# Nanobody substitutions against a Gilliamella DUF7336 protein

The target is a DUF7336 domain-containing protein from Gilliamella.

Target sequence: MQKIYYLYHVRYEDTDDEDVKVIGIYSSRKQAKLAIERMKKKPGFIDFPDDFQIIQDVINREGWLEGFVTC

Starting nanobody, numbered sequentially along the chain: DVQLVESGGGLVNPGGSLRLSCAASGRPVSTLNFGWFRQAPGKEREFVVAIDTRNRIIDAVSLEGRFTISRDNAKNTVYLQINSLRPEDTAVYYCASVSSASIPRLVREDAFDYWGQGTLVTVSS

Predicted complex (target, then binder):
């Protein structure tokens, strides 16, 4: 399966909540790391350069097998 | 009710590779999120890599992708593959699991409910 890499920037409002900005989707870990270096210099990210996360996923794979249950 | 036992630690040469195992009992590994953490002598325990129930993987950016996690449902075991070993990788490696967490939270120790005892990896020349 072909791998893809999400780049997130994550801040916490408190210990139980997170605020996630999806920066982009990249074809390789190297491209995601290069994107971190570009984003570190931008407003809103320059003060929080260590809050980036790279998440590996695969293309064409279902993430959910069940929908919401409603009453 | 989930028990985790790490194994596979030992003495290895720099530049080598090592695979650690985390044998789980109590629940199928397919139903759990797993993380690997490590603690070097005199340092705080730090995040290495995690895998969620959908097989998405998050790793520590500083570790340059040298650490890979996988799961084997048939053996009810999670693995940590460590490549290009360096002396600074010397640490006790811990497996941890939790039934539900968002993937960004898996970088945090406080996201995990169950912990193994750890296995020591020593990198020397």
């Amino acid at each position: 399966m072909q791998k893809i890499y999400y780049l997130y920037h994550v801040r916490y409002e408190d210990t139980d909540d997170e605020d996630v900005k999806v920066i982009g989707i990249y074809s390789s870990r190297k491209q995601a790391k290069l994107a971190i270096e570009r984003m570190k210099k931008k407003p809103g990210f320059i003060d929080f350069p260590d809050d980036f996360q790279i998440i590996q996923d695969v293309i064409n794979r279902e993430g959910w097998l069940e929908g919401f249950v409603t009453c | 009710d989930v028990q985790l036992v790490e194994s596979g630690g030992g003495l290895v040469n720099p530049g080598g590779s090592l695979r650690l195992s985390c044998a789980a009992s109590g629940r199928p590994v397919s139903t759990l999120n797993f993380g690997w953490f490590r603690q070097a002598p005199g340092k705080e325990r730090e995040f290495v890599v995690a895998i969620d129930t959908r097989n998405r993987i998050i790793d520590a950016v500083s570790l340059e992708g040298r650490f890979t996690i996988s799961r084997d449902n048939a053996k009810n075991t999670v693995y940590l593959q460590i490549n290009s070993l360096r002396p600074e990788d010397t640490a006790v490696y811990y497996c941890a699991s939790v039934s539900s967490a968002s993937i960004p939270r898996l970088v945090r120790e406080d996201a995990f409910d169950y912990w193994g005892q750890g296995t020591l990896v020593t990198v020397s020349s």

All structures and binding effects here are inferred by computation, not observed in experiments.

## 1. P104->A and V107->L

In the binder's CDR3, P104 rests on target Y8 and V10 and makes a backbone hydrogen bond to Q53, which binder V107 grazes. The variant ranks far lower than the starting design, which remains the parent. No reliable pose emerges. Alanine may cover too little surface, but V107->L could also be responsible.

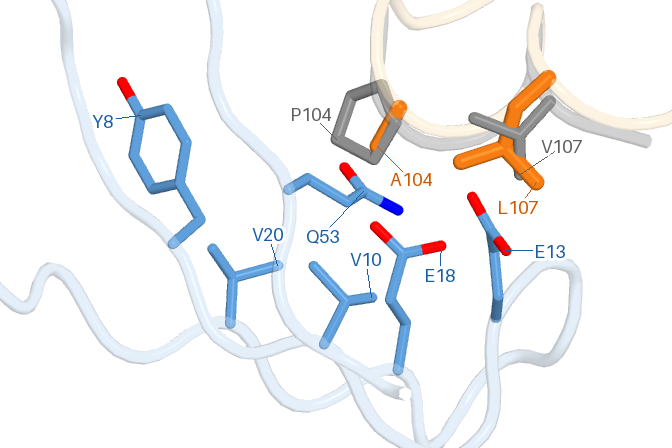
P104->A and V107->L near target Y8, V10 and Q53, with old side chains gray, new ones orange and target residues blue. These views use one predicted model apiece and draw its polar contacts as dashes; the discussion ignores those that don't recur across predictions.

## 2. R54->G and P104->F

R54, in CDR2, touches target G63 and makes a backbone hydrogen bond to R61, while P104 lies on target Y8 and V10. Predicted binding is essentially unchanged, and the parent stays. G54 keeps only the backbone bond, whereas F104 extends its packing to target E18, V20 and I55. A gain and a loss may be cancelling.

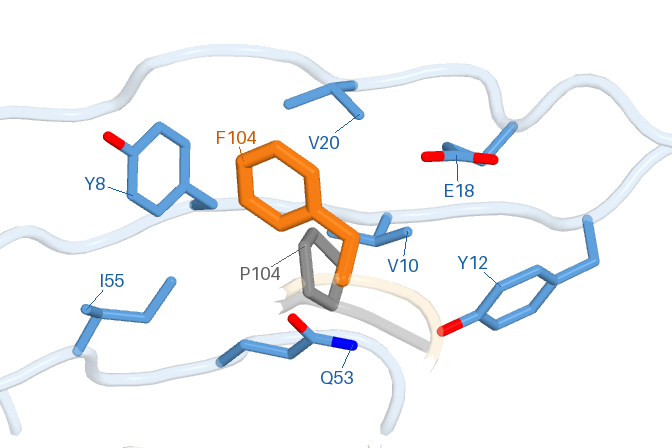
P104->F among target Y8, V10, E18, V20 and I55.

## 3. N55->E and D59->L

Binder N55 has a backbone hydrogen bond to target R61, and D59 forms a salt bridge with target R29. The pair is predicted to improve binding and is carried forward. L59 packs against target Y5, R29 and I54 and pairs its backbone with I54. E55 adds packing on target R61, and binder V61 gains a backbone bond to target K33. Nonpolar packing at 59 plausibly outweighs the salt bridge, though neither substitution is tested alone.

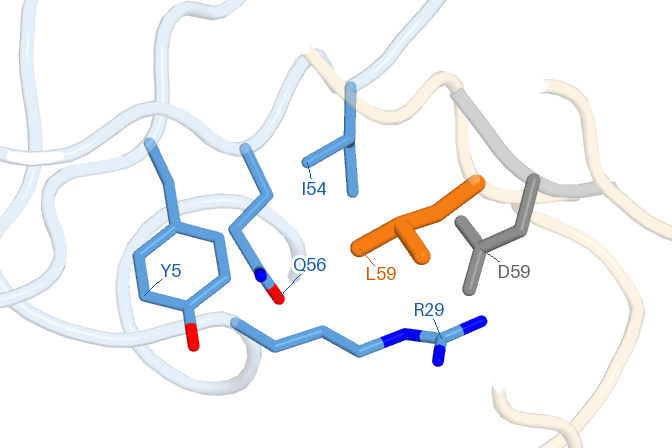
D59->L beside target Y5, R29, I54 and Q56.

## 4. I58->V and P104->F

Binder I58 only brushes target I54 and I55, and P104 sits on target Y8 and V10. This variant ranks higher and becomes the parent. V58 remains peripheral, while F104 again adds target E18, V20 and I55. The broad ring probably covers this mostly nonpolar surface better, although V58 may contribute. Binder L59 meanwhile loses its contacts with target Y5 and I54.

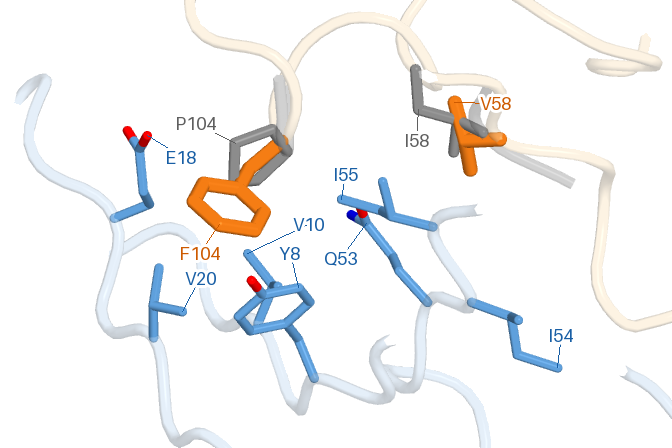
P104->F and I58->V with target Y8, V10, V20, I54 and I55.

## 5. R54->I and F104->M

In this parent, R54 forms a salt bridge with target D57 and touches G63, and F104 spans the patch around target V10. Predicted binding is reduced, so the parent is kept. Binder I54 retains only its backbone bond to target R61, and M104 misses target E18 and I55. Either the lost charge or the lost ring could explain the drop.

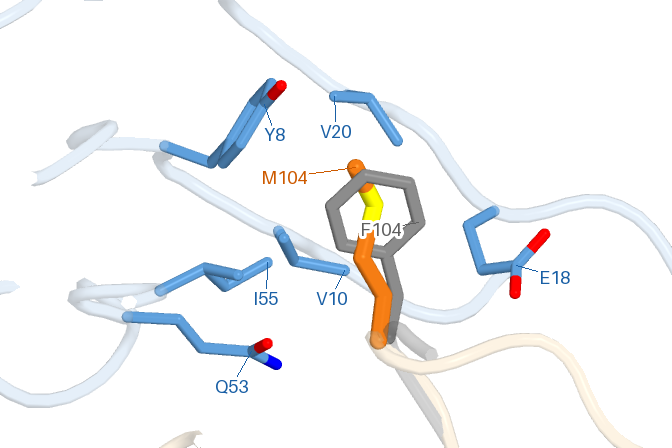
F104->M against target Y8, V10, E18, V20 and I55.

## 6. L59->R and S102->N

Binder L59 leans on target R29, and S102 hydrogen-bonds to target E18. The substitutions are predicted to impair binding severely and are dropped. The binder cannot be placed with confidence. An arginine beside target R29 may be repelled, and asparagine may fit poorly against E18.

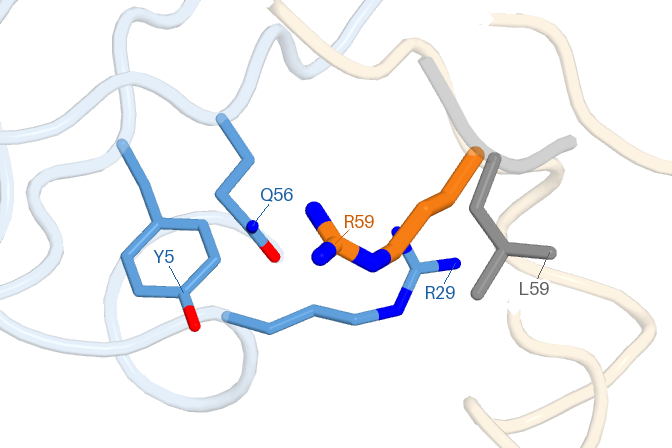
L59->R laid onto the parent's pose, near target Y5, R29 and Q56.

## 7. I57->H and L59->Y

Binder I57 pairs backbone to backbone with target Q56, and L59 contacts target R29. The variant ranks lower and is set aside. H57 keeps the pairing, and Y59 adds contacts with target Y5, I54 and Q56, but binder V61 loses its bond to target K33. The bulky tyrosine may displace the neighboring framework despite making more contacts itself.

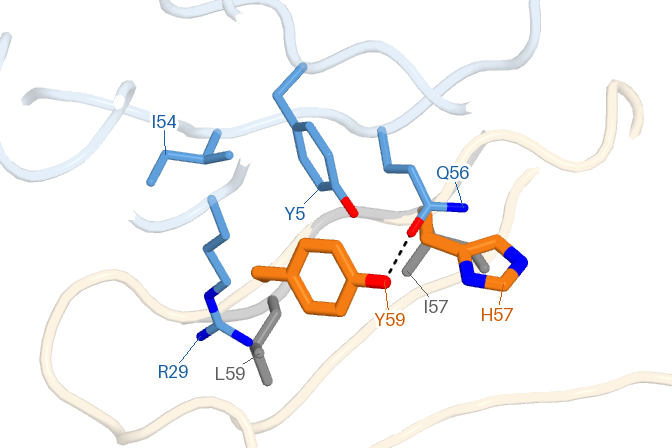
L59->Y and I57->H with target Y5, R29, I54 and Q56.

## 8. R54->Q and R108->E

Binder R54 engages target D57, R61 and G63, and R108 lies against target Y12. The pair is predicted to be harmless, but is not adopted. Q54 keeps only the backbone bond to target R61, and E108 hardly reaches target Y12. Neither arginine appears essential, though renewed contacts of L59 with target Y5 and I54 may compensate.

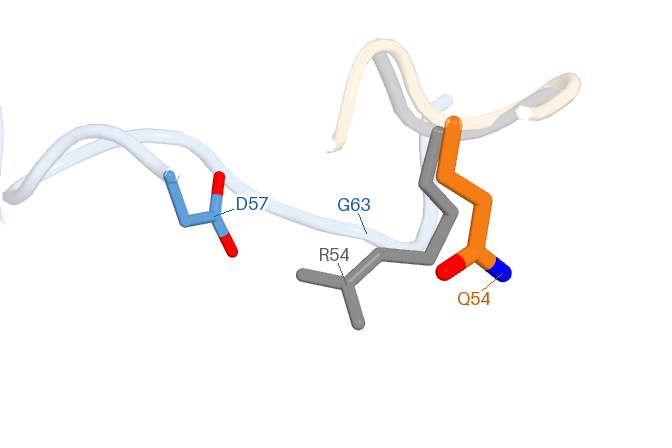
R54->Q near target D57 and G63.

## 9. F104->L and R105->L

Binder F104 covers the patch around target V10. R105 forms a salt bridge with target E18, touches Y12 and bonds to the D16 backbone. The change is predicted to weaken binding, and the parent stands. L104 no longer reaches target E18 or I55, L105 has no lasting contact, and S102 loses its bond to target E18. Removing a positive charge from this acidic region is a likely cost, as is the smaller side chain at 104.

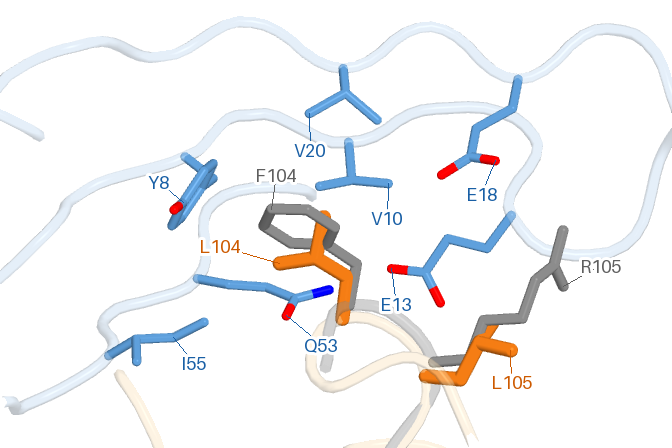
F104->L and R105->L with target Y8, V10, E18, V20 and I55.

## 10. L59->S and I103->F

Binder L59 rests on target R29, and I103 on target I55. Predicted binding is greatly reduced, and neither substitution is kept. With no dependable pose, contacts cannot explain the result. Serine may offer too little nonpolar surface, or phenylalanine may crowd target I55.

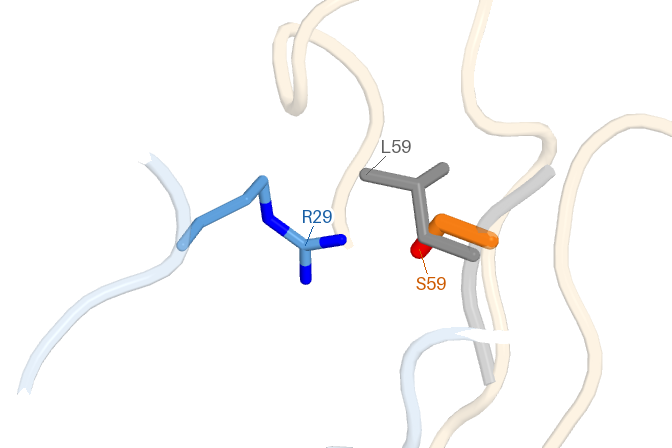
L59->S beside target R29.

## 11. R54->I and R56->N

Binder R54 pairs its charge with target D57, and R56 lies along target I55 and D57. The variant ranks lower and is discarded. Binder I54 loses the salt bridge, and N56 trades packing for a hydrogen bond to target D57. Since glutamine is tolerated at 54, the cost may come from branched isoleucine there or from losing R56.

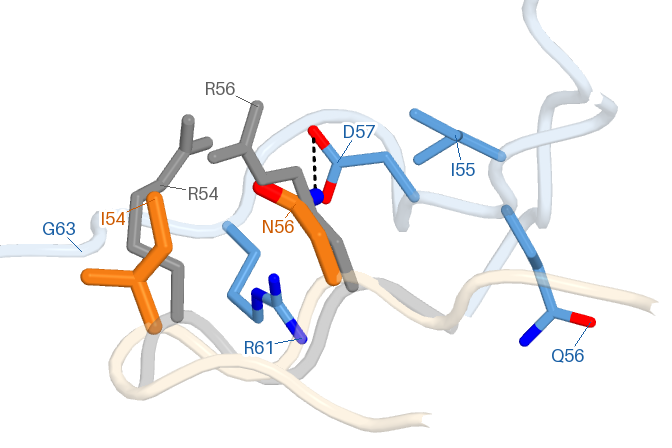
R56->N and R54->I near target I55, D57, R61 and G63.

## 12. I57->S and R108->M

Binder I57 holds target Q56 through its backbone, and R108 touches target Y12. Predicted binding is about the same, leaving the parent in place. S57 and M108 both preserve these contacts. Backbone pairing needs no particular side chain, which probably explains the tolerance at 57.

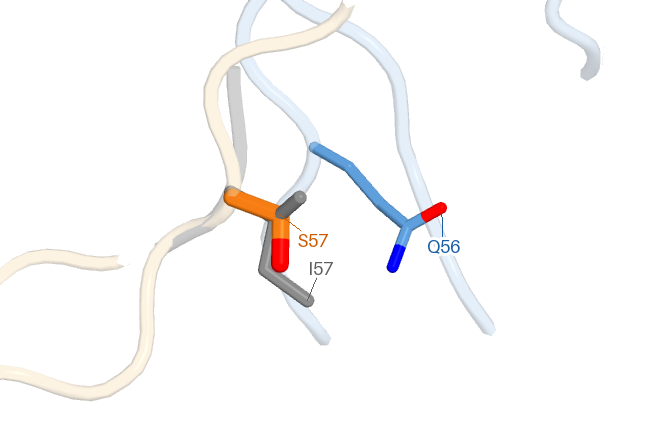
I57->S beside target Q56.

## 13. E55->N and R108->L

Binder E55 meets target R61 through packing and a backbone bond, and R108 rests on target Y12. Together the substitutions are predicted to strengthen binding, giving a new parent. N55, the starting residue, keeps the backbone bond, and L108 sits against target Y12. L59 also regains target Y5 and I54. Leucine may suit the tyrosine ring, but the contacts do not clearly account for the gain.

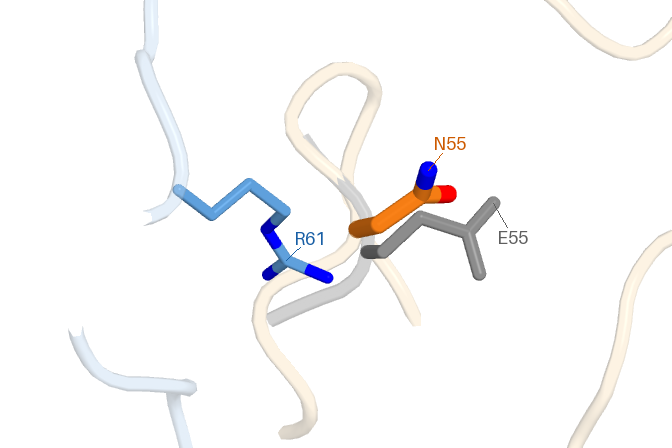
E55->N beside target R61.

## 14. L59->M and L108->V

Binder L59 now nestles among target Y5, R29, I54 and Q56, and L108 contacts target Y12. The variant ranks far lower and is not retained. M59 touches only target R29, and V108 makes no stable contact. Both remain hydrophobic, which suggests that shape and reach matter at one or both sites.

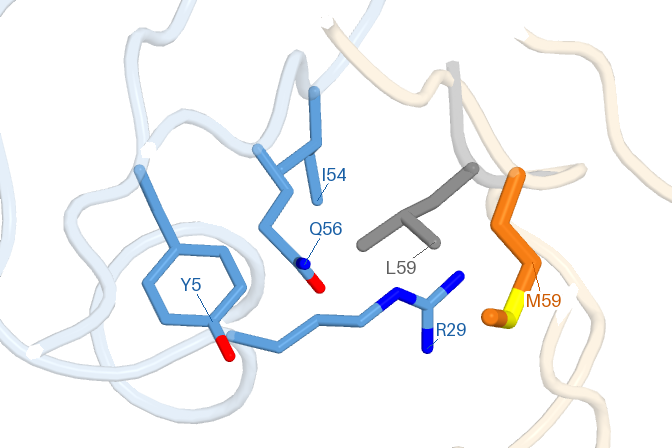
L59->M among target Y5, R29, I54 and Q56.

## 15. I57->S and L59->Y

Binder I57 pairs with and packs against target Q56, and L59 occupies the adjoining site by target Y5 and R29. The combination is predicted to be very harmful, so the parent stays. No trustworthy pose is found. Tyrosine is the likelier cause, given variant 7 and the tolerance of S57 in variant 12.

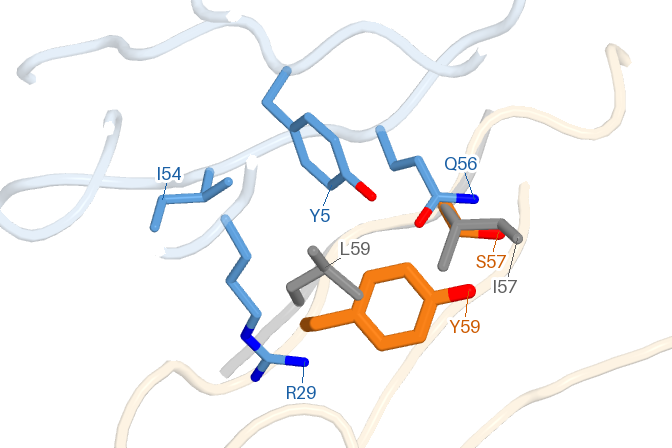
L59->Y and I57->S laid onto the parent's pose, with target Y5, R29, I54 and Q56.

## 16. L59->R and R105->H

Binder L59 packs beside target R29. R105 bridges to target E18 and bonds to the backbone of D14, T15 and D17. Predicted binding is sharply reduced, and the variant is dropped. Its placement is uncertain. Charge repulsion at 59 may recur, and a shorter, mostly neutral histidine is unlikely to replace arginine's network.

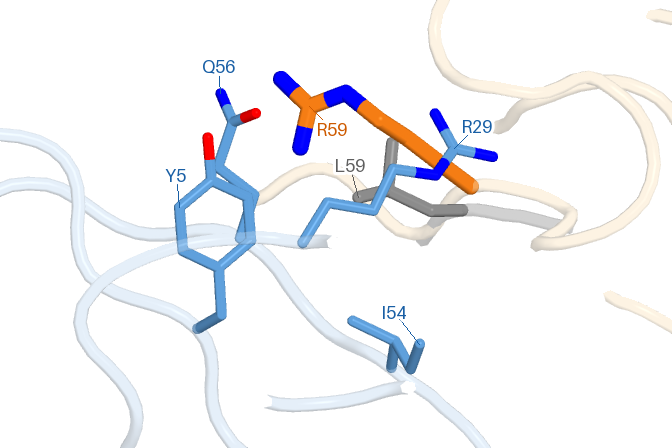
L59->R laid onto the parent's pose, among target Y5, R29, I54 and Q56.

## 17. S102->G and R105->Y

Binder S102 and R105 both engage target E18, and R105 also holds the target backbone just before it. The pair is predicted to impair binding greatly and is not kept. Neither new residue makes a persistent contact, and the binder shifts on the target. These polar interactions probably help position CDR3.

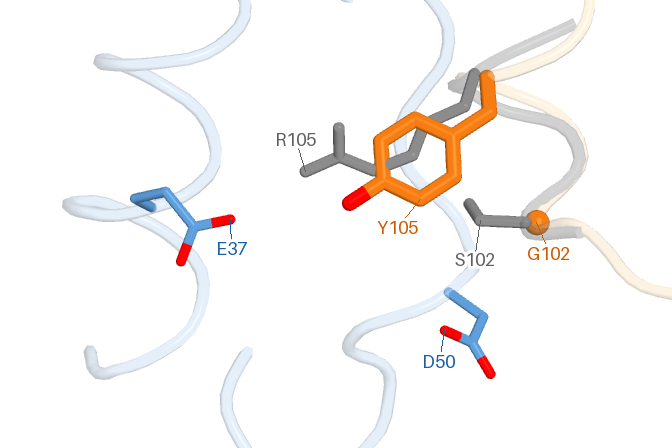
R105->Y and S102->G, with the parent laid onto the new pose, near target E37 and D50.

## 18. N55->D and L59->D

Binder N55 has its backbone bond to target R61, and L59 contacts target Y5, R29, I54 and Q56. The variant ranks lower, and the parent is retained. D55 keeps its bond. D59 restores the starting salt bridge to target R29 but gives up the packing, and binder V61 and L63 lose their backbone bonds to the target helix. This again suggests that packing at 59 is worth more than charge pairing.

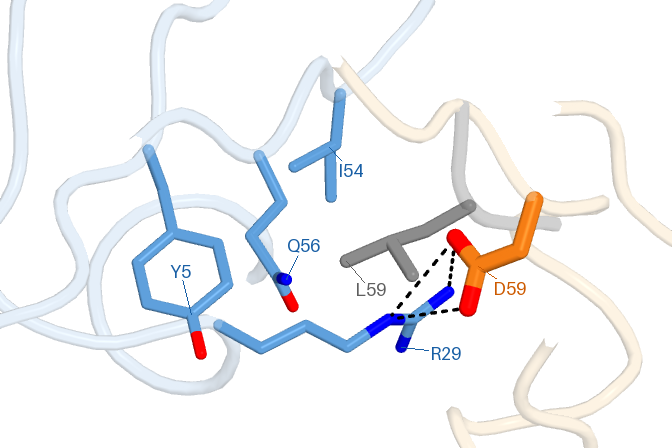
L59->D among target Y5, R29, I54 and Q56.

## The final design and what the target favors

The best design is variant 13, which ranks far higher than the start and has a confidently predicted interface. It carries I58->V, D59->L, P104->F and R108->L.

Final sequence: DVQLVESGGGLVNPGGSLRLSCAASGRPVSTLNFGWFRQAPGKEREFVVAIDTRNRIVLAVSLEGRFTISRDNAKNTVYLQINSLRPEDTAVYYCASVSSASIFRLVLEDAFDYWGQGTLVTVSS

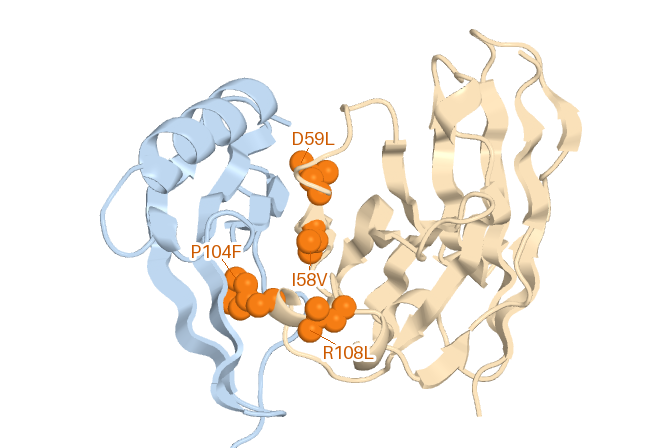
The final complex, with the target pale blue, the binder pale orange and side chains that differ from the start as orange spheres.

In CDR2, the predictions favor leucine at 59, fitted among target Y5, R29, I54 and Q56. Every variant replacing it ranks lower, although each also carries another substitution. Binder positions 54, 55 and 57 act largely through backbone bonds and accept some variation, while framework residues 60, 61 and 63 hold the target helix at R29 and K33.

In CDR3, they favor phenylalanine at 104 over target Y8, V10, V20 and I55, with isoleucine retained at 103. Serine at 102 and arginine at 105 complement target E18, and leucine at 108 appears to suit target Y12.

The predictions argue against charged, small polar or aromatic residues at 59, smaller side chains at 104, and the loss of R105. Even conservative hydrophobic swaps at 59 and 108, made together, are predicted to weaken binding greatly.